# Minibinder mutations against an unannotated Acidimicrobiales protein

The target is an unannotated protein from Acidimicrobiales, possibly a single domain of it.

Target sequence: MNTEADVVWVDGHSDYGHAFEVFWEKYGREVGPKTTVLILGDARNNYHASQSWVIKEMSKKARHVYWLNPEPKAYWDTGDSIVSDYGAHTDGVFECRNLRQLEKFVDILE

Starting binder: MKSEKSMRAYEQSKKAKEKFEKAFKKKGFNAEVVLDPDFDDDDPAIIVIPDDDPKNRRKFLVVIPPFPKN

A model of the two together, with the target as the first chain:
């Protein structure tokens, strides 16, 4: 059994674009000026279409959009990781590999 | 019926929910992280954090993409 003392790191979704389209369909109406959207993922998109327009739409409607990446920063934008593509539409991309880093991130929320 | 990998992904999402709730509570947010159990097998597990205080003008919406199916 893996310890859960650190932030749980899940394998990345192989098709983020599809996941974003489904999210927007189901929850896009919930996004408004009081909403902060938090996306957790390594952005390893398996070379599928990014559909980053969804994050752009989130950013237009939400108060903030932040991306939390469970991979070490050195791995961002390597291979099929497109952190910069998705992150360009956000208010910030943060390394979030453990509970301490998650707590530090939450400390900046208003 | 969910596959074994889909069930493991759901259990890991529950653990992520707990960690997020712990961090929010420490910050002073009285928020609940909710997993969407009806999200399609191919869709992300979505966590919606409702506004828990009528005077609170903040609402958090957490997107956790589902774990790989393979």
């Amino acid at each position: 059994m893996n310890t859960e003392a650190d932030v749980v790191w899940v394998d990345g979704h192989s098709d983020y674009g599809h996941a974003f389209e489904v999210f927007w369909e189901k929850y896009g109406r919930e996004v408004g000026p009081k909403t902060t959207v938090l996306i957790l993922g390594d952005a390893r998109n398996n070379y599928h279409a990014s559909q980053s327009w969804v994050i752009k739409e989130m950013s237009k409607k939400a108060r903030h959009v932040y991306w939390l990446n469970p991979e070490p920063k050195a791995y961002w934008d390597t291979g099929d990781s497109i952190v910069s593509d998705y992150g360009a539409h956000t208010d910030g991309v943060f390394e979030c590999r453990n509970l301490r880093q998650l707590e530090k991130f939450v400390d900046i929320l208003e | 019926m969910k596959s074994e990998k889909s069930m493991r992904a759901y259990e890991q999402s529950k653990k992520a929910k707990e960690k997020f709730e712990k961090a929010f509570k420490k910050k002073g947010f009285n928020a609940e992280v909710v997993l969407d159990p009806d999200f399609d097998d191919d869709d992300p597990a979505i966590i919606v954090i409702p506004d828990d205080d009528p005077k609170n003008r903040r609402k958090f919406l957490v997107v956790i993409p589902p774990f790989p199916k393979n």

All structures and binding outcomes here are computed predictions, and none has been tested by experiment.

## Helix 1 and the loop after it

Round 1: What does F29M do in the binder's loop after helix 1?

Prediction: It scores about level with the starting design. Phe29 rests on the target's Leu109, whereas the flexible methionine only grazes target Val106. The binder shifts, trading some contacts for others, and the starting design remains the parent sequence.

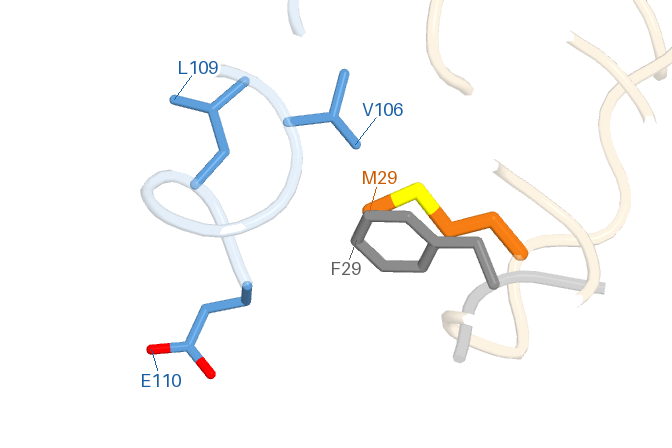
F29M near target Val106, Leu109 and Glu110, with the old side chain gray, the new one orange and target residues blue. Only one of the repeated predictions is pictured each time, with dashes for its possible hydrogen bonds; the text counts only contacts that most of the models share.

Round 2: How do A16I, K19L and K27N in helix 1 fare together with N56K in a loop?

Prediction: The variant is predicted to bind far more tightly, and all four mutations enter the parent sequence. Ala16 hardly reaches the target, but Ile16 packs against its Leu40. Leu19 gives up lysine's hydrogen bond to the backbone of target Asp6 and lies against Val8 and Leu99. Asn27 still meets target Val106 and hydrogen-bonds to Asp107, while Lys56 just brushes target Lys34. Better burial of hydrophobic surface is a plausible cause, though no single mutation can take the credit.

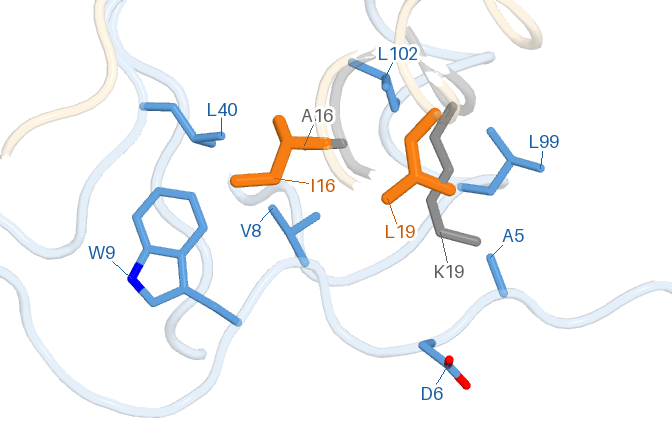
K19L and A16I among target residues including Val8, Trp9, Leu40 and Leu99.

Round 3: What about F29I, in the loop after helix 1?

Prediction: It scores far below the parent sequence and is dropped. Phe29 now only skims target Val106, and isoleucine makes no lasting contact. Binder Pro65 also leaves target Ala19, but these small changes do not explain so large a fall.

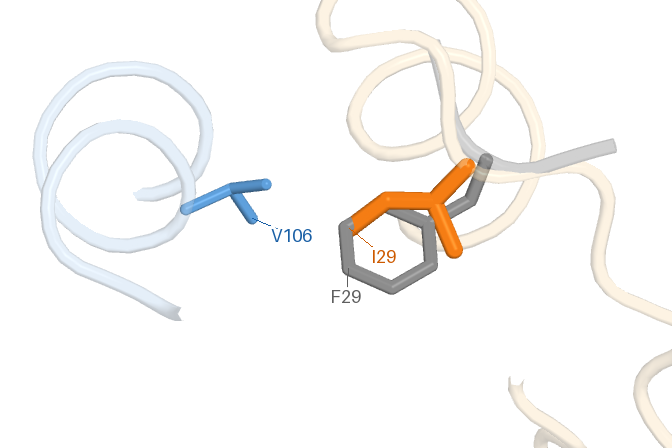
F29I beside target Val106.

## The strands

Round 4: What happens with K59Q in the binder's strand 3?

Prediction: This is a much poorer predicted binder, so Lys59 stays. Glutamine keeps the backbone hydrogen bonds to target Lys34 and Thr36 and adds contact with Thr35, but it cannot form lysine's salt bridge to Glu30. The binder shifts and loses packing on target Val22 and Leu68. The missing charge pair may contribute in this parent sequence.

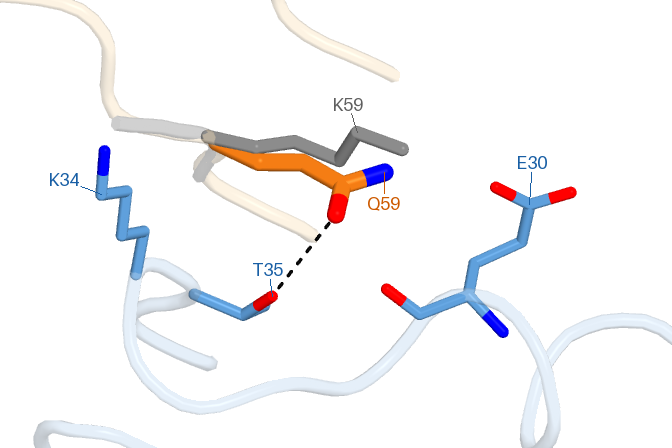
K59Q with target Glu30, Lys34 and Thr35.

Round 5: How does I46M fare in strand 2?

Prediction: It is predicted to bind far worse and is discarded. Ile46 packs against the aromatic rings of Phe23 and Tyr27 on a target helix, while methionine holds neither. The salt bridge from binder Lys59 goes too. Hydrophobicity alone appears insufficient here.

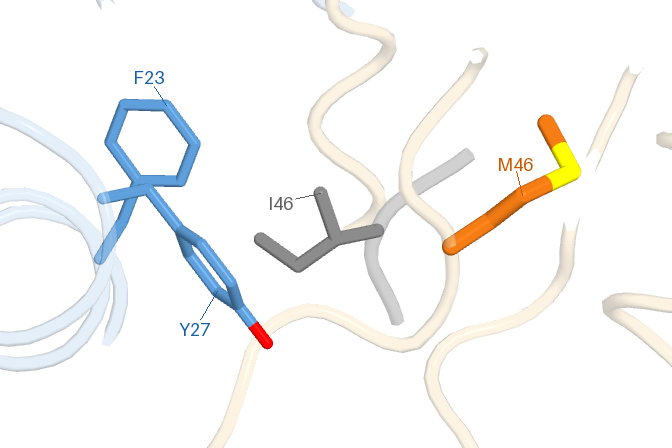
I46M next to target Phe23 and Tyr27.

Round 6: And I46K, at the same position?

Prediction: It also scores far below the parent sequence, which keeps Ile46. Lysine likewise loses target Phe23 and Tyr27, and extra packing along strand 3 does not compensate. Both replacements are long and flexible, suggesting that isoleucine's compact, branched shape suits the strand and the rings it faces.

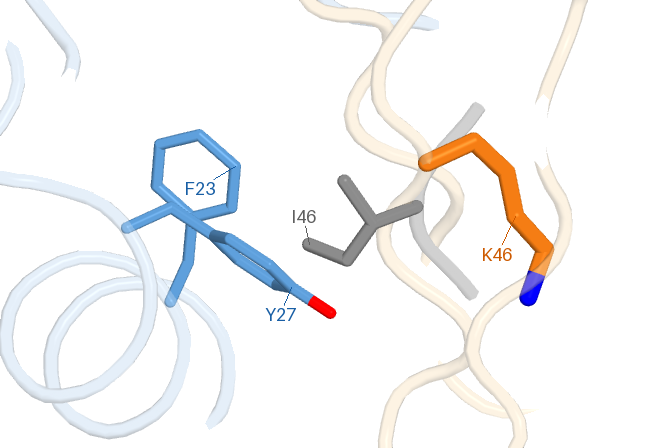
I46K next to target Phe23 and Tyr27.

Round 7: What comes of the loop mutations D42N and K56A combined with V63P and I64Y in strand 3?

Prediction: The set is predicted to bind far more weakly and is left behind. No reliable placement on the target emerges, so the new contacts are unknown. In the parent sequence, Val63 packs on target Phe23 and pairs its backbone with Leu38 and Leu40, Asp42 makes a backbone hydrogen bond to His18, and Lys56 and Ile64 touch only lightly. Proline lacks the amide hydrogen used in strand pairing, making V63P a suspect, but it is not tested alone.

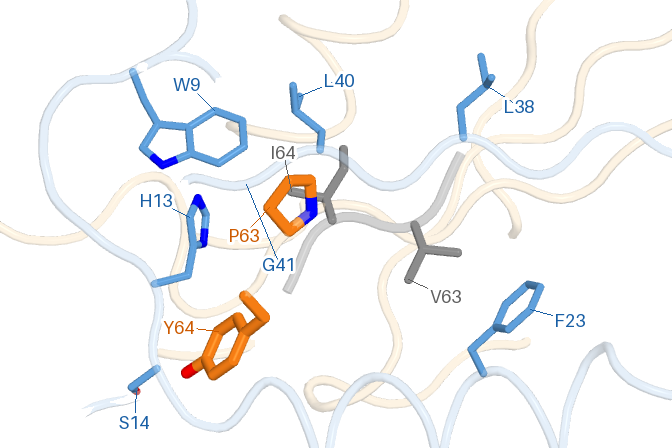
V63P and I64Y laid onto the earlier design's pose, near target residues including Phe23, Leu38 and Leu40.

Round 8: What does F60N do in strand 3?

Prediction: It is a poorer predicted binder and is not kept. Phe60 lies against target Thr36 and Leu109. The small, polar asparagine makes no consistent contact, and the binder docks differently. The ring probably helps seat this end of the strand.

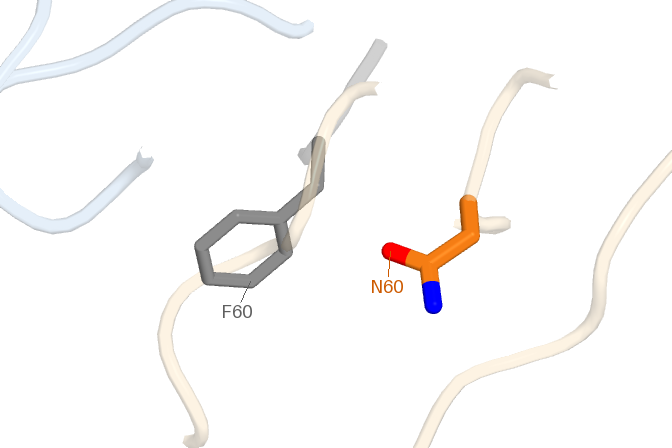
F60N, with the old binder laid onto the new pose and no target residue close enough to draw.

Round 9: How about P50R in strand 2?

Prediction: It scores above the parent sequence and is carried forward. Pro50 has no regular contact with the target, while arginine just reaches its Glu30. Binder Lys59 now also packs on that glutamate, and Asn27 gains a hydrogen bond to the backbone of target Glu103. Positive charge near Glu30 may help, as may removing proline from a strand, though the direct contact is slight.

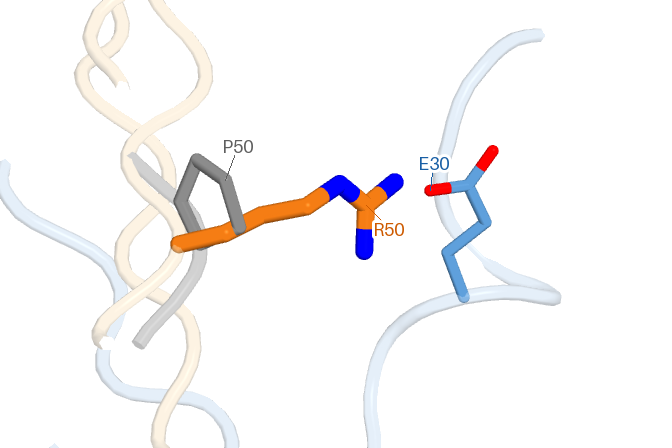
P50R near target Glu30.

Round 10: What is the effect of K59S in strand 3?

Prediction: Predicted binding is about the same, and Lys59 is retained. Serine loses the contacts with target Glu30, salt bridge included, but preserves the backbone pairing and hydrogen-bonds to Thr35. Glutamine fared far worse with similar bonds, so that salt bridge cannot be the whole story. Arg50 may now cover for the lost charge, or serine may simply fit better.

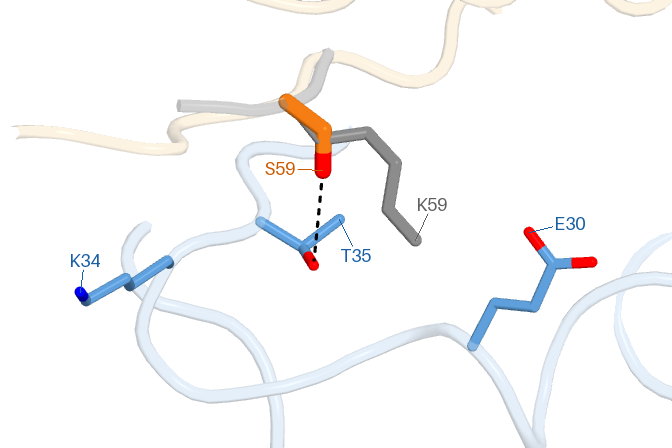
K59S with target Glu30, Lys34 and Thr35.

## The inward faces of helix 1 and strand 3

Round 11: How does A23K fare in helix 1?

Prediction: It is predicted to bind much worse and is dropped. Ala23 nestles against target Leu102 and Glu103. Lysine instead reaches Val106 and forms a salt bridge with Asp107, while the binder shifts and its Ile16 and Leu19 lose target Leu40 and Leu99, respectively. A long side chain seems not to fit where the helices come so close.

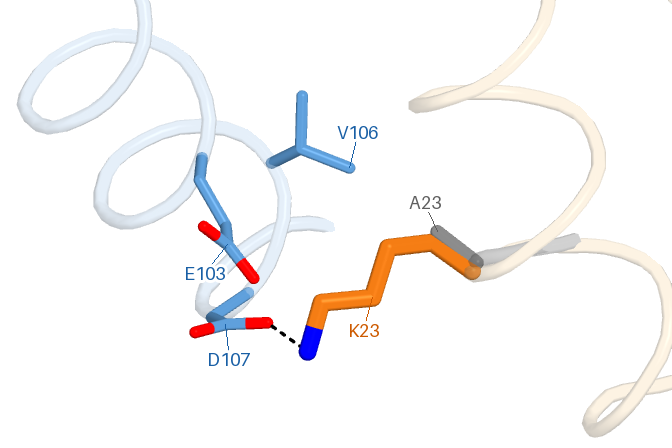
A23K near target Glu103, Val106 and Asp107, with the old binder laid onto the new pose.

Round 12: What if F20Q and F24M in helix 1 are combined with K59Q in strand 3 and P65Y just beyond it?

Prediction: The combination scores far below the parent sequence and is set aside. Its position on the target is too uncertain to assign contacts. Before mutation, Phe20 packs on target Leu68 and Leu102, Phe24 on Val106 and Leu109, and Pro65 on Tyr16, while Lys59 pairs with Glu30. Putting polar glutamine among leucines is probably costly, but the four effects cannot be separated.

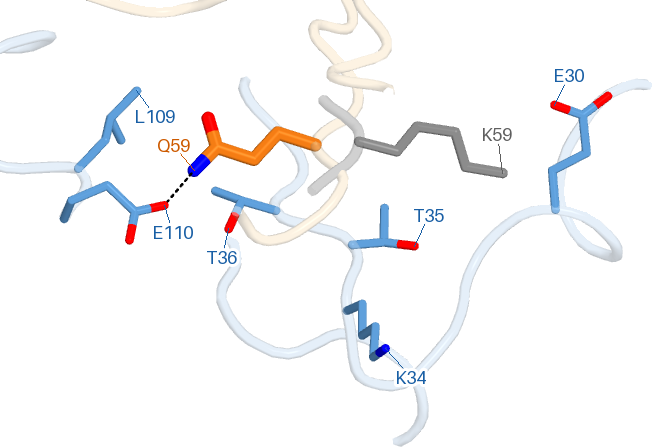
K59Q among target residues including Glu30, Lys34, Thr35 and Thr36.

Round 13: What does L61R do in the middle of strand 3?

Prediction: The mutant is predicted to bind far more weakly, so Leu61 stays. Leucine packs on target Phe23, Tyr27 and Thr35, and its backbone pairs with Thr36 and Leu38. Arginine keeps only Tyr27 as the binder shifts. A charge in this largely hydrophobic site likely disrupts both packing and strand pairing.

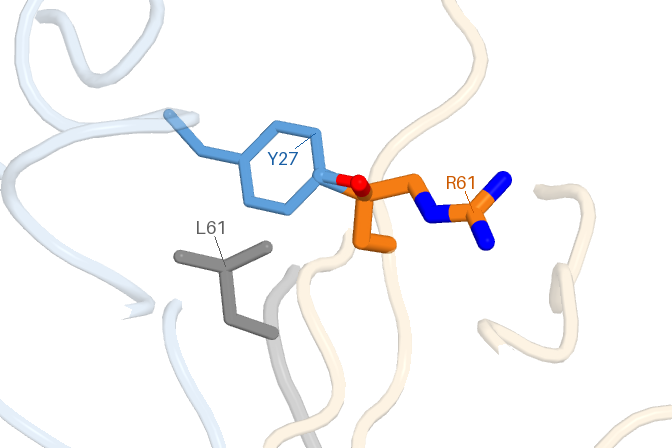
L61R by target Tyr27, with the old binder laid onto the new pose.

Round 14: How does F24L compare in helix 1?

Prediction: It scores about even, leaving the parent sequence unchanged. Leucine keeps phenylalanine's contact with target Val106 but not Leu109. Meanwhile binder Phe20 trades target Leu68 for Leu38 and Leu40. Position 24 apparently needs no aromatic ring.

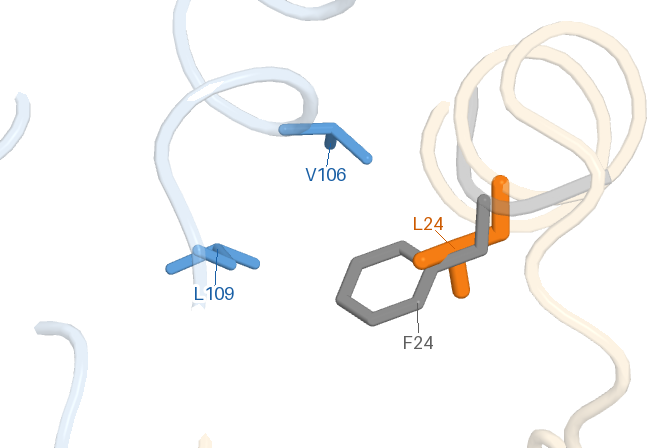
F24L with target Val106 and Leu109.

## The edges of the interface

Round 15: What happens with P44R in the loop before strand 2?

Prediction: It is predicted to bind worse and is not adopted. Pro44 sits on target Ala19 and Val22, but arginine retains only Ala19. The neighbouring binder residues Asp42 and Asp43 also lose their hold on target His18 and Val22. Proline's rigidity may keep this loop shaped to the target helix.

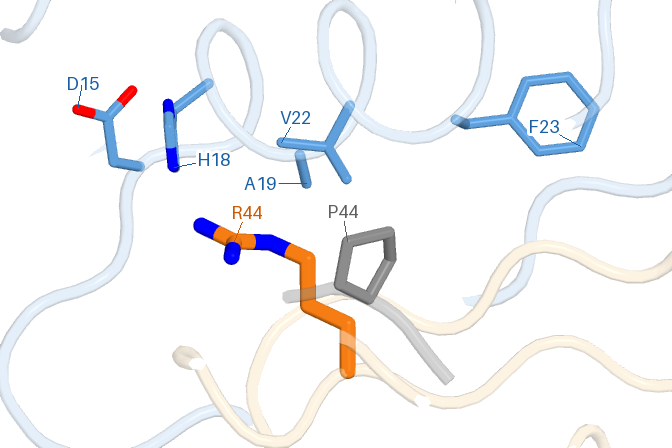
P44R near target residues including His18, Ala19 and Val22.

Round 16: What about K22R in helix 1?

Prediction: Predicted binding is essentially unchanged, and Lys22 stays. Lysine packs on target Leu99, which arginine only brushes, and nothing else is gained or lost. This contact seems to matter little.

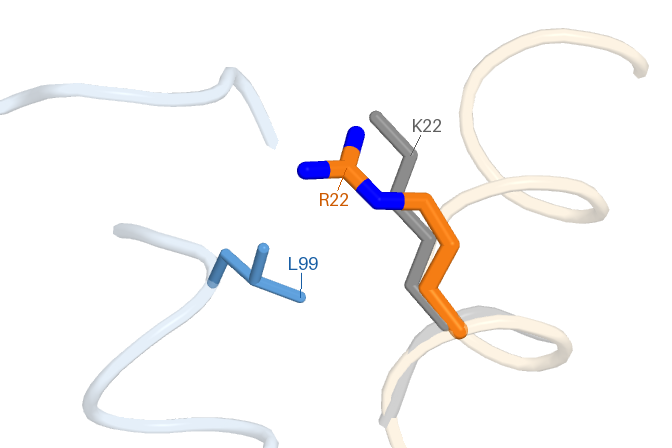
K22R beside target Leu99.

Round 17: How does F29I fare in the current parent sequence?

Prediction: This time it is a better predicted binder, and it is kept. Phe29 packs on target Val106, while isoleucine only grazes it. Elsewhere, binder Phe20 moves from target Leu68 to Leu38 and Leu40, and Arg58 gains a hydrogen bond to the backbone of Leu109. The effect may be indirect, although the same Phe20 move accompanied no gain with F24L. F29I scored far lower in round 3, in a parent differing only by lacking P50R, and the contacts do not explain the reversal.

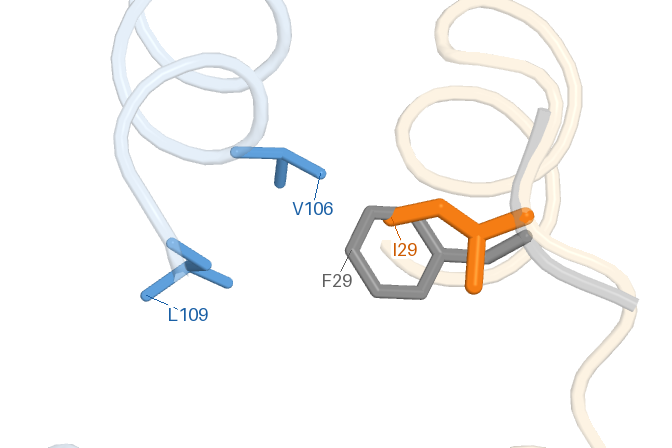
F29I with target Val106 and Leu109.

## The whole interface

The best design carries A16I, K19L, K27N, F29I, P50R and N56K. It is predicted to bind far better than the starting design, with a confidently modelled interface.

Final binder: MKSEKSMRAYEQSKKIKELFEKAFKKNGINAEVVLDPDFDDDDPAIIVIRDDDPKKRRKFLVVIPPFPKN

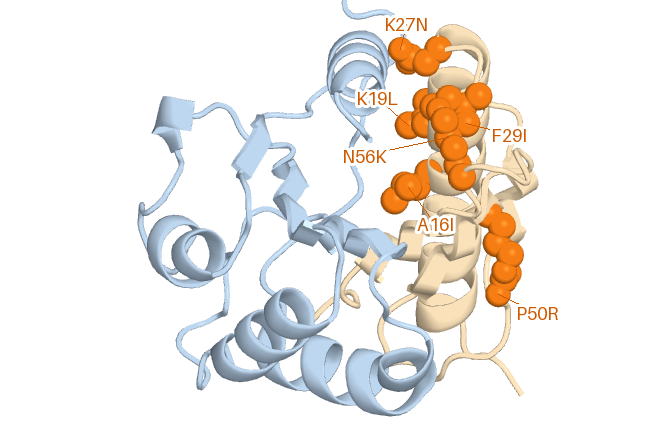
The final complex, with the target pale blue, the binder pale orange and side chains that differ from the start as orange spheres.

The predictions favor a binder whose strand 3 pairs with the target's backbone from Lys34 to Leu40, through binder positions 59, 61 and 63. Its side chains should be hydrophobic on both faces: Phe60 toward target Thr36 and Leu109, and Leu61 and Val63 toward target Phe23. Beside them, branched Ile46 covers target Phe23 and Tyr27, and Pro44 rests on Ala19 and Val22.

On helix 1, the favored pattern is hydrophobic Ile16, Leu19 and Phe20 against target Leu40, Leu99 and Leu102, though these positions were never varied singly. Position 23 should stay small, and position 24 accepts phenylalanine or leucine against target Val106. Arg50 is favored near target Glu30, forming a salt bridge in the final model, and with it present, position 59 tolerates serine.

The predictions argue against charged side chains at binder positions 23, 44, 46 and 61, methionine at 46, asparagine at 60 and, more tentatively, glutamine at 59 and proline within the paired strand. A choice at position 29 needs checking in the exact sequence that will carry it.